Scientist: The target is the thiosulfate sulfurtransferase GlpE from Gammaproteobacteria: MSNWTHITADELLPNITEWNIVDIRDGNAFSQGHIPGAFHLTNDNVYDYIHKHDFTTPLVVVCYVGNSSRGAAEVLSNSGFENVYSLDGGMSFWRSAHPNIIEFQDD

The starting binder is a nanobody, numbered sequentially rather than by an antibody scheme: QVQLVESGGGLVQAGGSLRLSCAASGIPSSSNNTAWYRQDPGKQRALVARITGGGRTNYDDSVKGRFTISRDNAKNTVHLQMNSLKPEDTAVYYCNALNLYGGLNYWGQGTQVTVSS

Backbone model:
């Protein structure tokens, strides 16, 4: 049974060190800026992610602008995660709202 | 109209083999992740084996070397070859088709595997 909801950037901010965050954008977009501590989730690692993570910890799904993260949130909620959120506005809005709270990775 | 149908379960003696099949309709098996899960009474479904759309496979440690997941594109079917079966392999086995980007998460109805000593 699906139980995902929306979350705003401001609601997420105080929880970014305690909650799990997954970013479903392509590898280039992820490397060029993502929310600190986010895990790059793909079809190649999604089953492994589900197997290795605690379903009771809140899980936030991030995409480019907040649209495709809704479908991914549905997939993860139906896979057993108990508290799944889709980030409104995605990484696009996060950069605007919290430009100083962004992590980078080398390619 | 997406449907996954498991088959091949049954009763087998320890040390024996079974071949589970997951036949897909309404989606191509080659474009989605497919996994086999098992469910023990009173527990959540646990991942046993998976195969990606590109054909990469992974297995739970408890079944490595005994189980093999494979895909038959001509029949739109994913198989789980289960060898050297043990009583602890007794469970209902479910097929799952998943695509994170397509928002797809479909389950079959399950097939019972019972391994007697």
């Amino acid at each position: 049974m699906s139980n995902w909801t929306h979350i705003t950037a401001d609601e997420l901010l105080p929880n970014i060190t305690e909650w799990n965050i997954v970013d479903i954008r392509d590898g280039n977009a992820f490397s060029q800026g993502h929310i600190p501590g986010a895990f790059h989730l793909t079809n190649d690692n999604v089953y492994d992610y589900i197997h290795k993570h605690d379903f009771t910890t809140p899980l936030v799904v991030v995409c480019y602008v907040g649209n495709s993260s809704r479908g991914a949130a549905e997939v993860l909620s139906n896979s057993g995660f108990e508290n799944v959120y889709s980030l409104d506005g995605g990484m696009s809005f996060w950069r605007s709202a919290h430009p100083n709270i962004i992590e980078f990775q080398d390619d | 109209q997406v449907q996954l149908v498991e088959s091949g379960g049954g009763l087998v003696q320890a040390g024996g083999s079974l071949r589970l099949s997951c036949a897909a309709s309404g989606i191509p098996s080659s474009s989605n992740n497919t996994a086999w899960y098992r469910q023990d009474p009173g527990k959540q479904r646990a991942l046993v084996a998976r195969i990606t759309g590109g054909g990469r496979t992974n297995y739970d440690d408890s079944v490595k070397g005994r189980f093999t997941i494979s895909r038959d594109n001509a029949k739109n079917t994913v198989h789980l070859q289960m060898n050297s079966l043990k009583p602890e392999d007794t469970a209902v086995y479910y097929c799952n088709a998943l695509n994170l980007y397509g928002g797809l998460n479909y389950w079959g109805q399950g097939t019972q595997v019972t391994v007697s000593s």

Where does it sit?

Colleague: On target helix residues including Val46, Tyr47, Ala72, Val75 and Ser79, and loop residues Ile24 and Leu41 to Asp44. Every structure and outcome here is a model's prediction, plausible but untested by experiment.

Scientist: What does p.Gly54Ser/p.Leu104Val do to the binder?

Colleague: It is computed to be favorable and becomes the current lead. Ser54 in CDR2 grazes target Asp44, and CDR3 position 104 only brushes target Val75 with either side chain. Binder Leu100 gains target Leu76, while some contacts with target Tyr47 disappear. These small shifts don't clearly explain the gain.

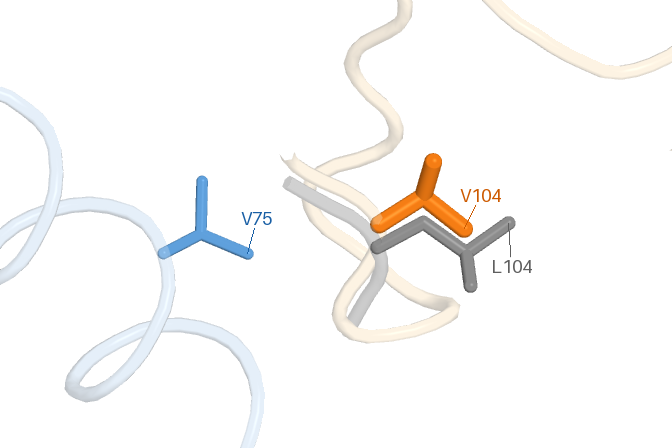
Binder p.Leu104Val beside target Val75, with the old side chain gray, the new one orange and target residues blue. Throughout, dashed lines are the polar contacts of just the one model drawn; some don't hold up in repeat predictions, and the text doesn't count them.

Scientist: And p.Ser54Gly/p.Val104Gly?

Colleague: That pair is computed to be unfavorable. Position 54 loses its light touch on target Asp44, while Gly104 still skims Val75. Glycines may loosen the loops, but the contacts say little.

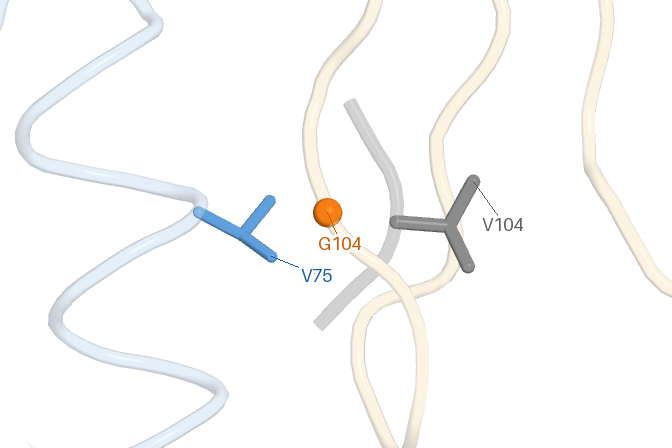
Binder p.Val104Gly beside target Val75.

Scientist: What about p.Leu100Trp/p.Gly103Phe, in CDR3?

Colleague: The mutant is computed to be strongly unfavorable. Leu100 nestles against target Ile24, Leu41, Thr42, Ala72 and Leu76. Tryptophan keeps these and reaches further, and Phe103 lies against target Ser68, Gly71 and Ala72, but binder Asn99 loses its hydrogen bond to target Asn43. The rings may crowd the site despite touching more of it.

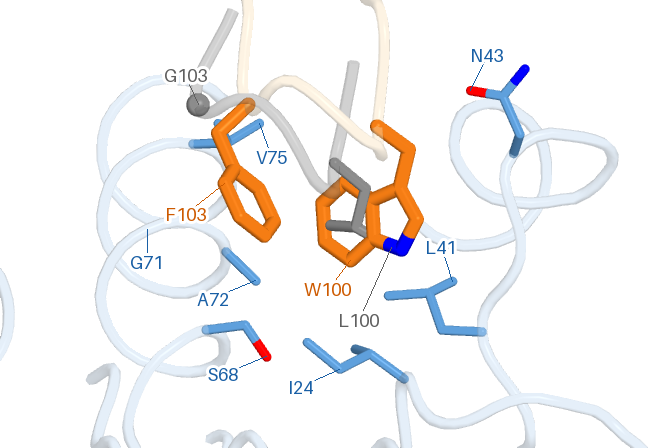
Binder p.Leu100Trp/p.Gly103Phe among target Ile24, Leu41, Asn43, Ser68, Gly71, Ala72 and Val75.

Scientist: How does p.Ala35Ser/p.Arg50Asn fare?

Colleague: It is computed to be unfavorable. In CDR1, Ser35 hydrogen-bonds to target Tyr47 where alanine rested against it. Asn50 in CDR2 still contacts that ring, but gives up a positive charge near target Asp44 and Asp48. Either change could be responsible.

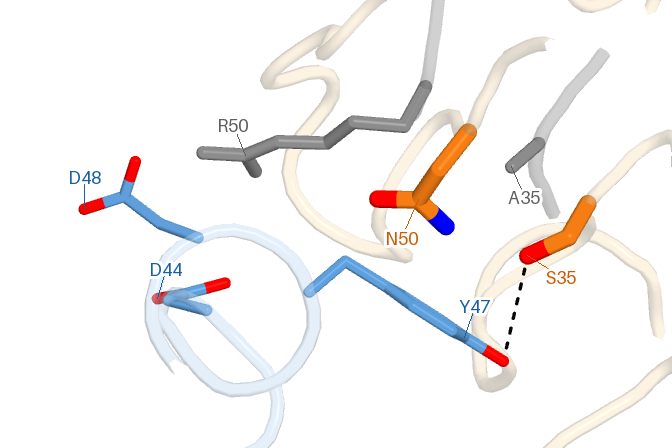
Binder p.Ala35Ser/p.Arg50Asn near target Asp44, Tyr47 and Asp48.

Scientist: And p.Leu100Phe/p.Tyr101His?

Colleague: This CDR3 pair is computed to be heavily unfavorable. Phe100 adds target Asn43, Val46 and Val75 to its packing but loses Leu76, and His101 meets Ile24 where tyrosine lay on Asn43. A rigid ring at 100 may fit poorly, though histidine could share the blame.

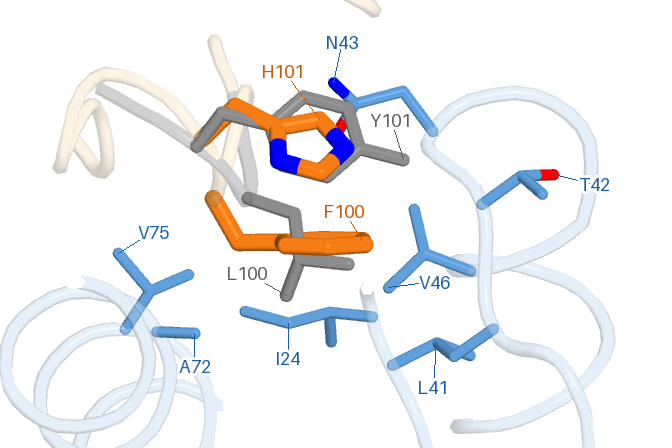
Binder p.Leu100Phe/p.Tyr101His with target Ile24, Leu41, Asn43, Val46 and Val75.

Scientist: What happens with p.Thr52Leu/p.Leu98Thr?

Colleague: The result is computed to be unfavorable. Leu52 in CDR2 settles against target Asp44 and Tyr47, where threonine made only glancing contact. In CDR3, Thr98 trades leucine's packing on target Val46, Tyr47 and Val75 for a hydrogen bond to Tyr47, probably poor compensation on such a nonpolar patch.

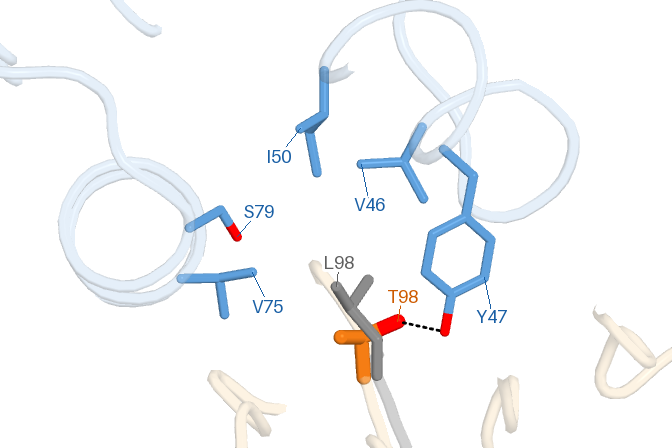
Binder p.Leu98Thr facing target Val46, Tyr47 and Val75.

Scientist: And p.Asn99Gln/p.Tyr101Arg?

Colleague: Together these CDR3 edits are computed to be unfavorable. The longer Gln99 loses the hydrogen bond to target Asn43. Arg101 also leaves Asn43, bonding to the backbone of target Ile24 and Arg25 instead. That suggests holding Asn43 is worth more than the new bonds.

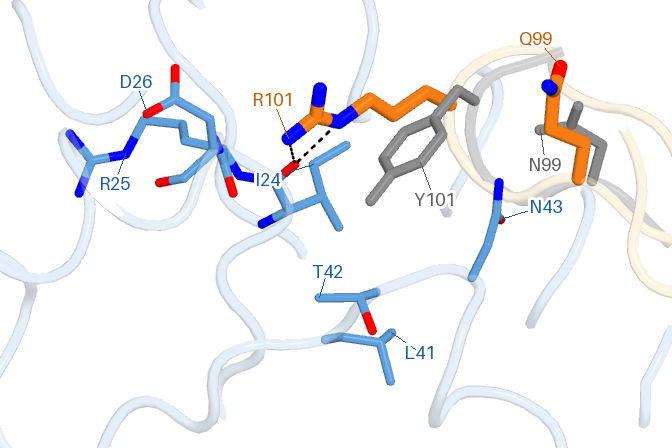
Binder p.Asn99Gln/p.Tyr101Arg near target Ile24, Arg25 and Asn43.

Scientist: What about p.Asn99His/p.Asn105Val?

Colleague: This mutant is computed to be unfavorable. His99 preserves the bond to target Asn43. In CDR3, Val105 exchanges hydrogen bonds to target Ser79 and the Val75 backbone for packing on Val75 and Asn78, while binder Leu100 loses target Leu76. Valine may cover too little to repay the lost bonds.

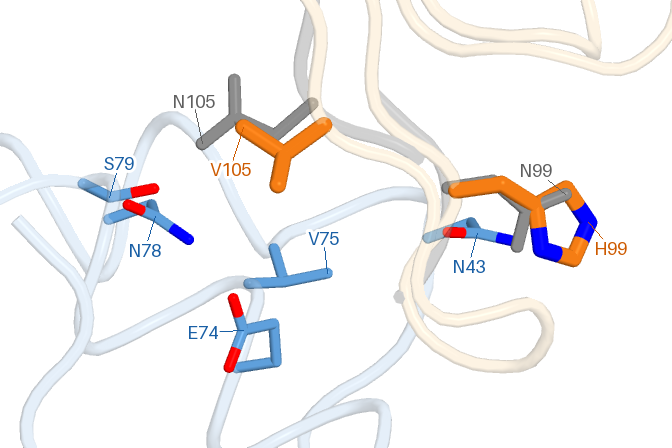
Binder p.Asn99His/p.Asn105Val with target Asn43, Val75, Asn78 and Ser79.

Scientist: And p.Ser31Glu/p.Asn105Phe?

Colleague: These edits are computed to be favorable and join the current lead. Phe105 gives up the same hydrogen bonds but spreads across target Val75, Asn78 and Ser79, and a broad ring plausibly suits that helix surface. Position 31 in CDR1 has no lasting contact either way, though an indirect effect remains possible.

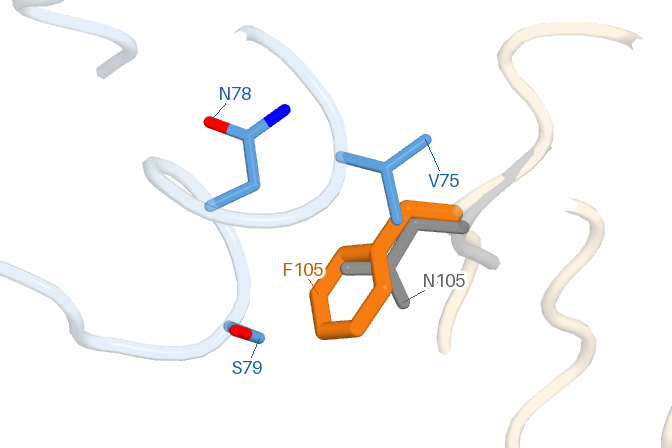
Binder p.Asn105Phe against target Val75, Asn78 and Ser79.

Scientist: How about p.Arg56Ser/p.Leu100Ile?

Colleague: It is computed to be about neutral, so the current lead stays. Ser56 in CDR2 drops a faint contact with target Asp44. Ile100 keeps target Leu41, Thr42, Val46 and the backbone bond to Asn43, but loses Ala72 and Leu76. A similarly sized aliphatic residue seems tolerated.

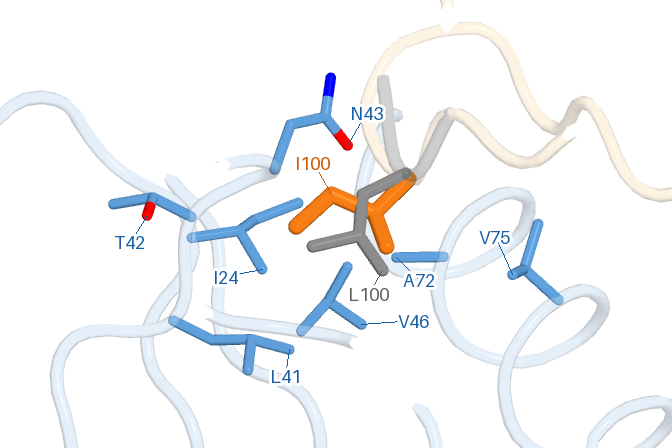
Binder p.Leu100Ile among target Leu41, Thr42, Asn43, Val46 and Ala72.

Scientist: And p.Gly53Ser/p.Gly103Val?

Colleague: The pair is computed to be favorable, and both edits carry forward. In CDR3, Val103 rests on target Gly71 and Glu74, where glycine hardly reached the helix. A compact side chain may fill the space that Gly71 leaves open. Ser53 in CDR2 makes no stable contact, but its share can't be separated.

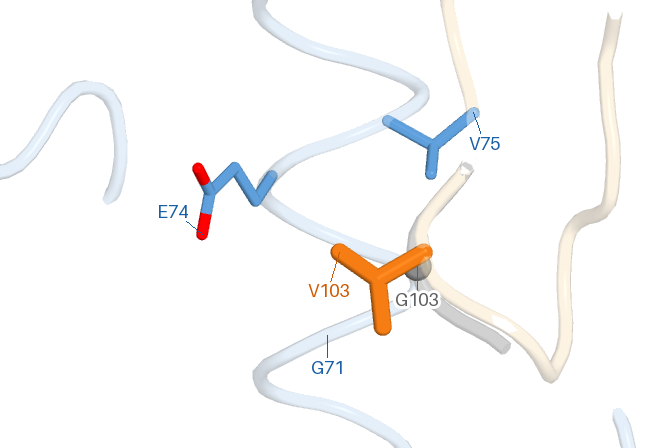
Binder p.Gly103Val beside target Gly71, Glu74 and Val75.

Scientist: What does p.Leu98Met/p.Leu100Trp do?

Colleague: It is computed to be severely unfavorable. The two leucines cover the target's nonpolar patch around Val46 and Val75. The mutant has no reliable placement, so its contacts can't be interpreted, though the outcome fits the suspicion that 100 lacks room for a ring.

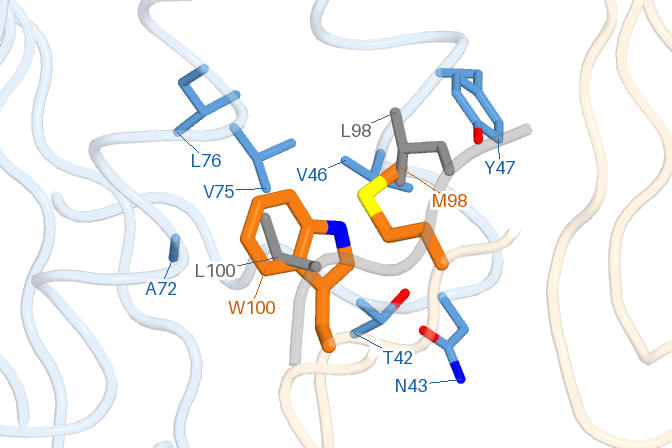
Binder p.Leu98Met/p.Leu100Trp with target Asn43, Val46, Tyr47, Val75 and Leu76.

Scientist: And p.Thr52Ile/p.Leu100Ile?

Colleague: The change is computed to be essentially neutral, and neither edit is kept. Ile52 touches target Asp44 as threonine does. Ile100 holds target Leu41, Thr42, Val46 and the Asn43 bond while losing Ala72, Val75 and Leu76, so those last contacts may be dispensable.

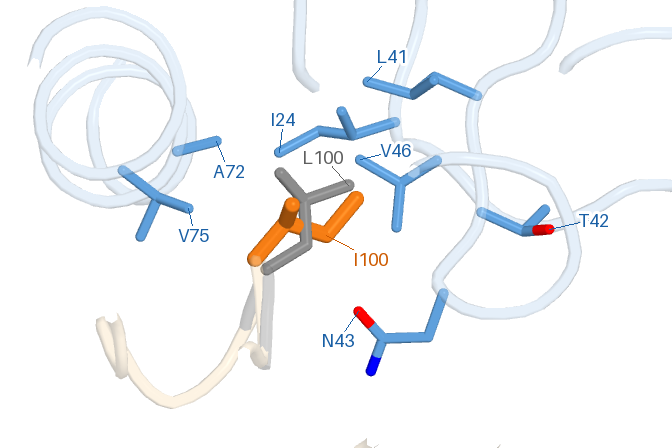
Binder p.Leu100Ile near target Leu41, Thr42, Asn43, Val46, Ala72 and Val75.

Scientist: What about p.Arg50Leu/p.Leu98Phe?

Colleague: That is computed to be very unfavorable, and the binder shifts position. Leu50 loses arginine's salt bridge to target Asp48, its bond to the Asp44 backbone and most of its contact with Tyr47. Phe98 keeps target Val46 and Val75 but leaves Tyr47, as do binder Ala35 and Tyr37. Losing the grip on that tyrosine probably explains much of the drop.

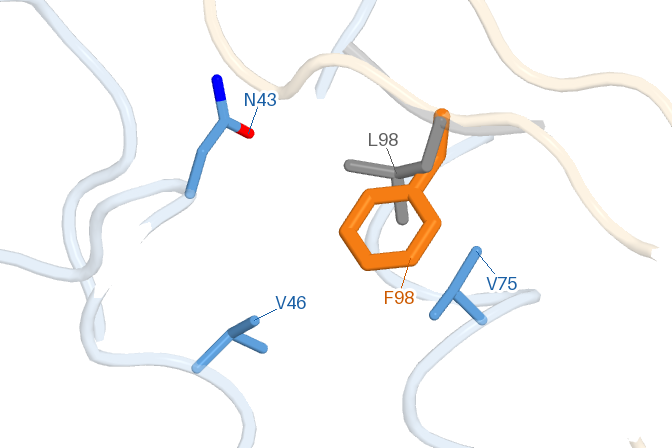
Binder p.Leu98Phe near target Asn43, Val46 and Val75, with the old binder laid onto the new pose.

Scientist: And p.Ala35Val/p.Phe105Tyr?

Colleague: This too is computed to be strongly unfavorable. Val35 still meets target Tyr47, and Tyr105 covers the same residues as phenylalanine. However, the binder's framework residues Tyr37 and Leu47 both lose target Tyr47. Valine's bulk may push the ring away, although the added hydroxyl at 105 could also matter.

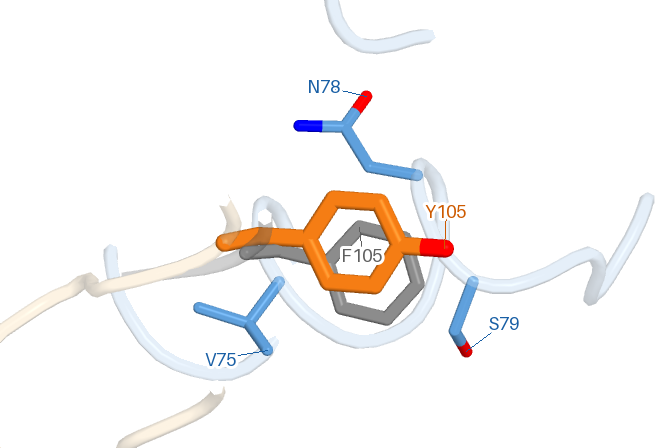
Binder p.Phe105Tyr against target Val75, Asn78 and Ser79.

Scientist: How does p.Thr52His/p.Leu100Thr fare?

Colleague: It is computed to be sharply unfavorable, with no trustworthy docked position. Thr52 normally lies on target Asp44 and Leu100 in the nonpolar hollow. Threonine may be too small and polar for that hollow, or histidine may fit badly at 52.

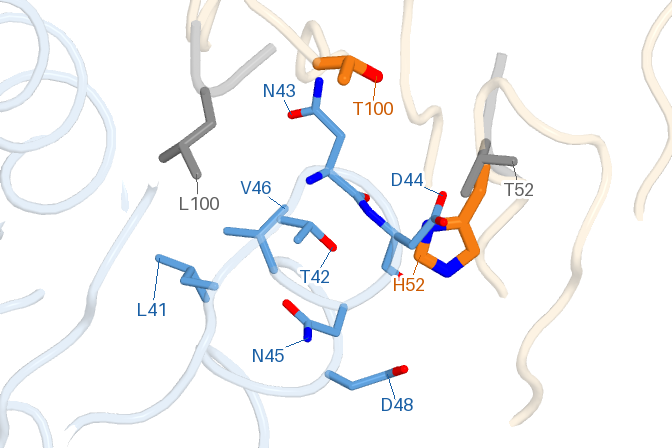
Binder p.Thr52His/p.Leu100Thr near target Leu41, Thr42, Asn43, Asp44 and Val46, with the mutant laid onto the current lead's pose.

Scientist: Which design comes out best overall?

Colleague: The one carrying p.Ser31Glu/p.Gly53Ser/p.Gly54Ser/p.Gly103Val/p.Leu104Val/p.Asn105Phe. It is computed to be far more favorable than the start, with a confidently predicted interface.

Its sequence is: QVQLVESGGGLVQAGGSLRLSCAASGIPSSENNTAWYRQDPGKQRALVARITSSGRTNYDDSVKGRFTISRDNAKNTVHLQMNSLKPEDTAVYYCNALNLYGVVFYWGQGTQVTVSS

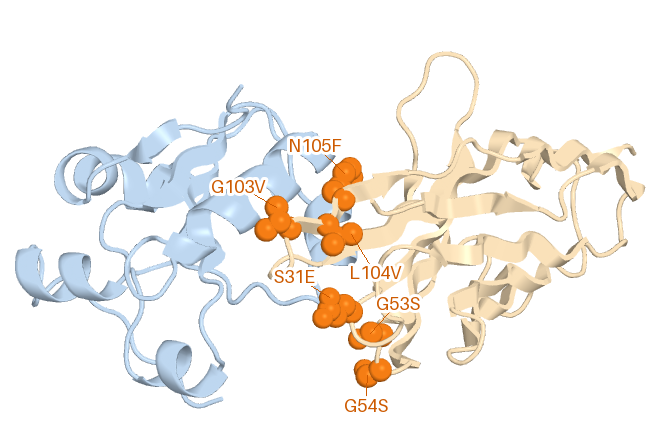
The whole final complex, with the target pale blue, the binder pale orange and side chains that differ from the start as orange spheres.

Scientist: So what does this target want from a binder?

Colleague: The predictions favor surrounding target Tyr47 with binder Asn33, a small Ala35, Tyr37, Leu47, Asn96 and Leu98, while Arg50 pairs with target Asp48. They favor leucine or isoleucine at binder position 100 for the hollow by target Leu41 and Val46, with binder Asn99 and Tyr101 holding target Asn43. Along the target helix from Gly71 to Ser79, they favor a compact valine at 103 and phenylalanine at 105.

They argue against rings or threonine at 100, replacing Arg50 or Leu98, and anything that loosens the hold on target Tyr47. Since the edits all come in pairs, each single-position preference remains an inference.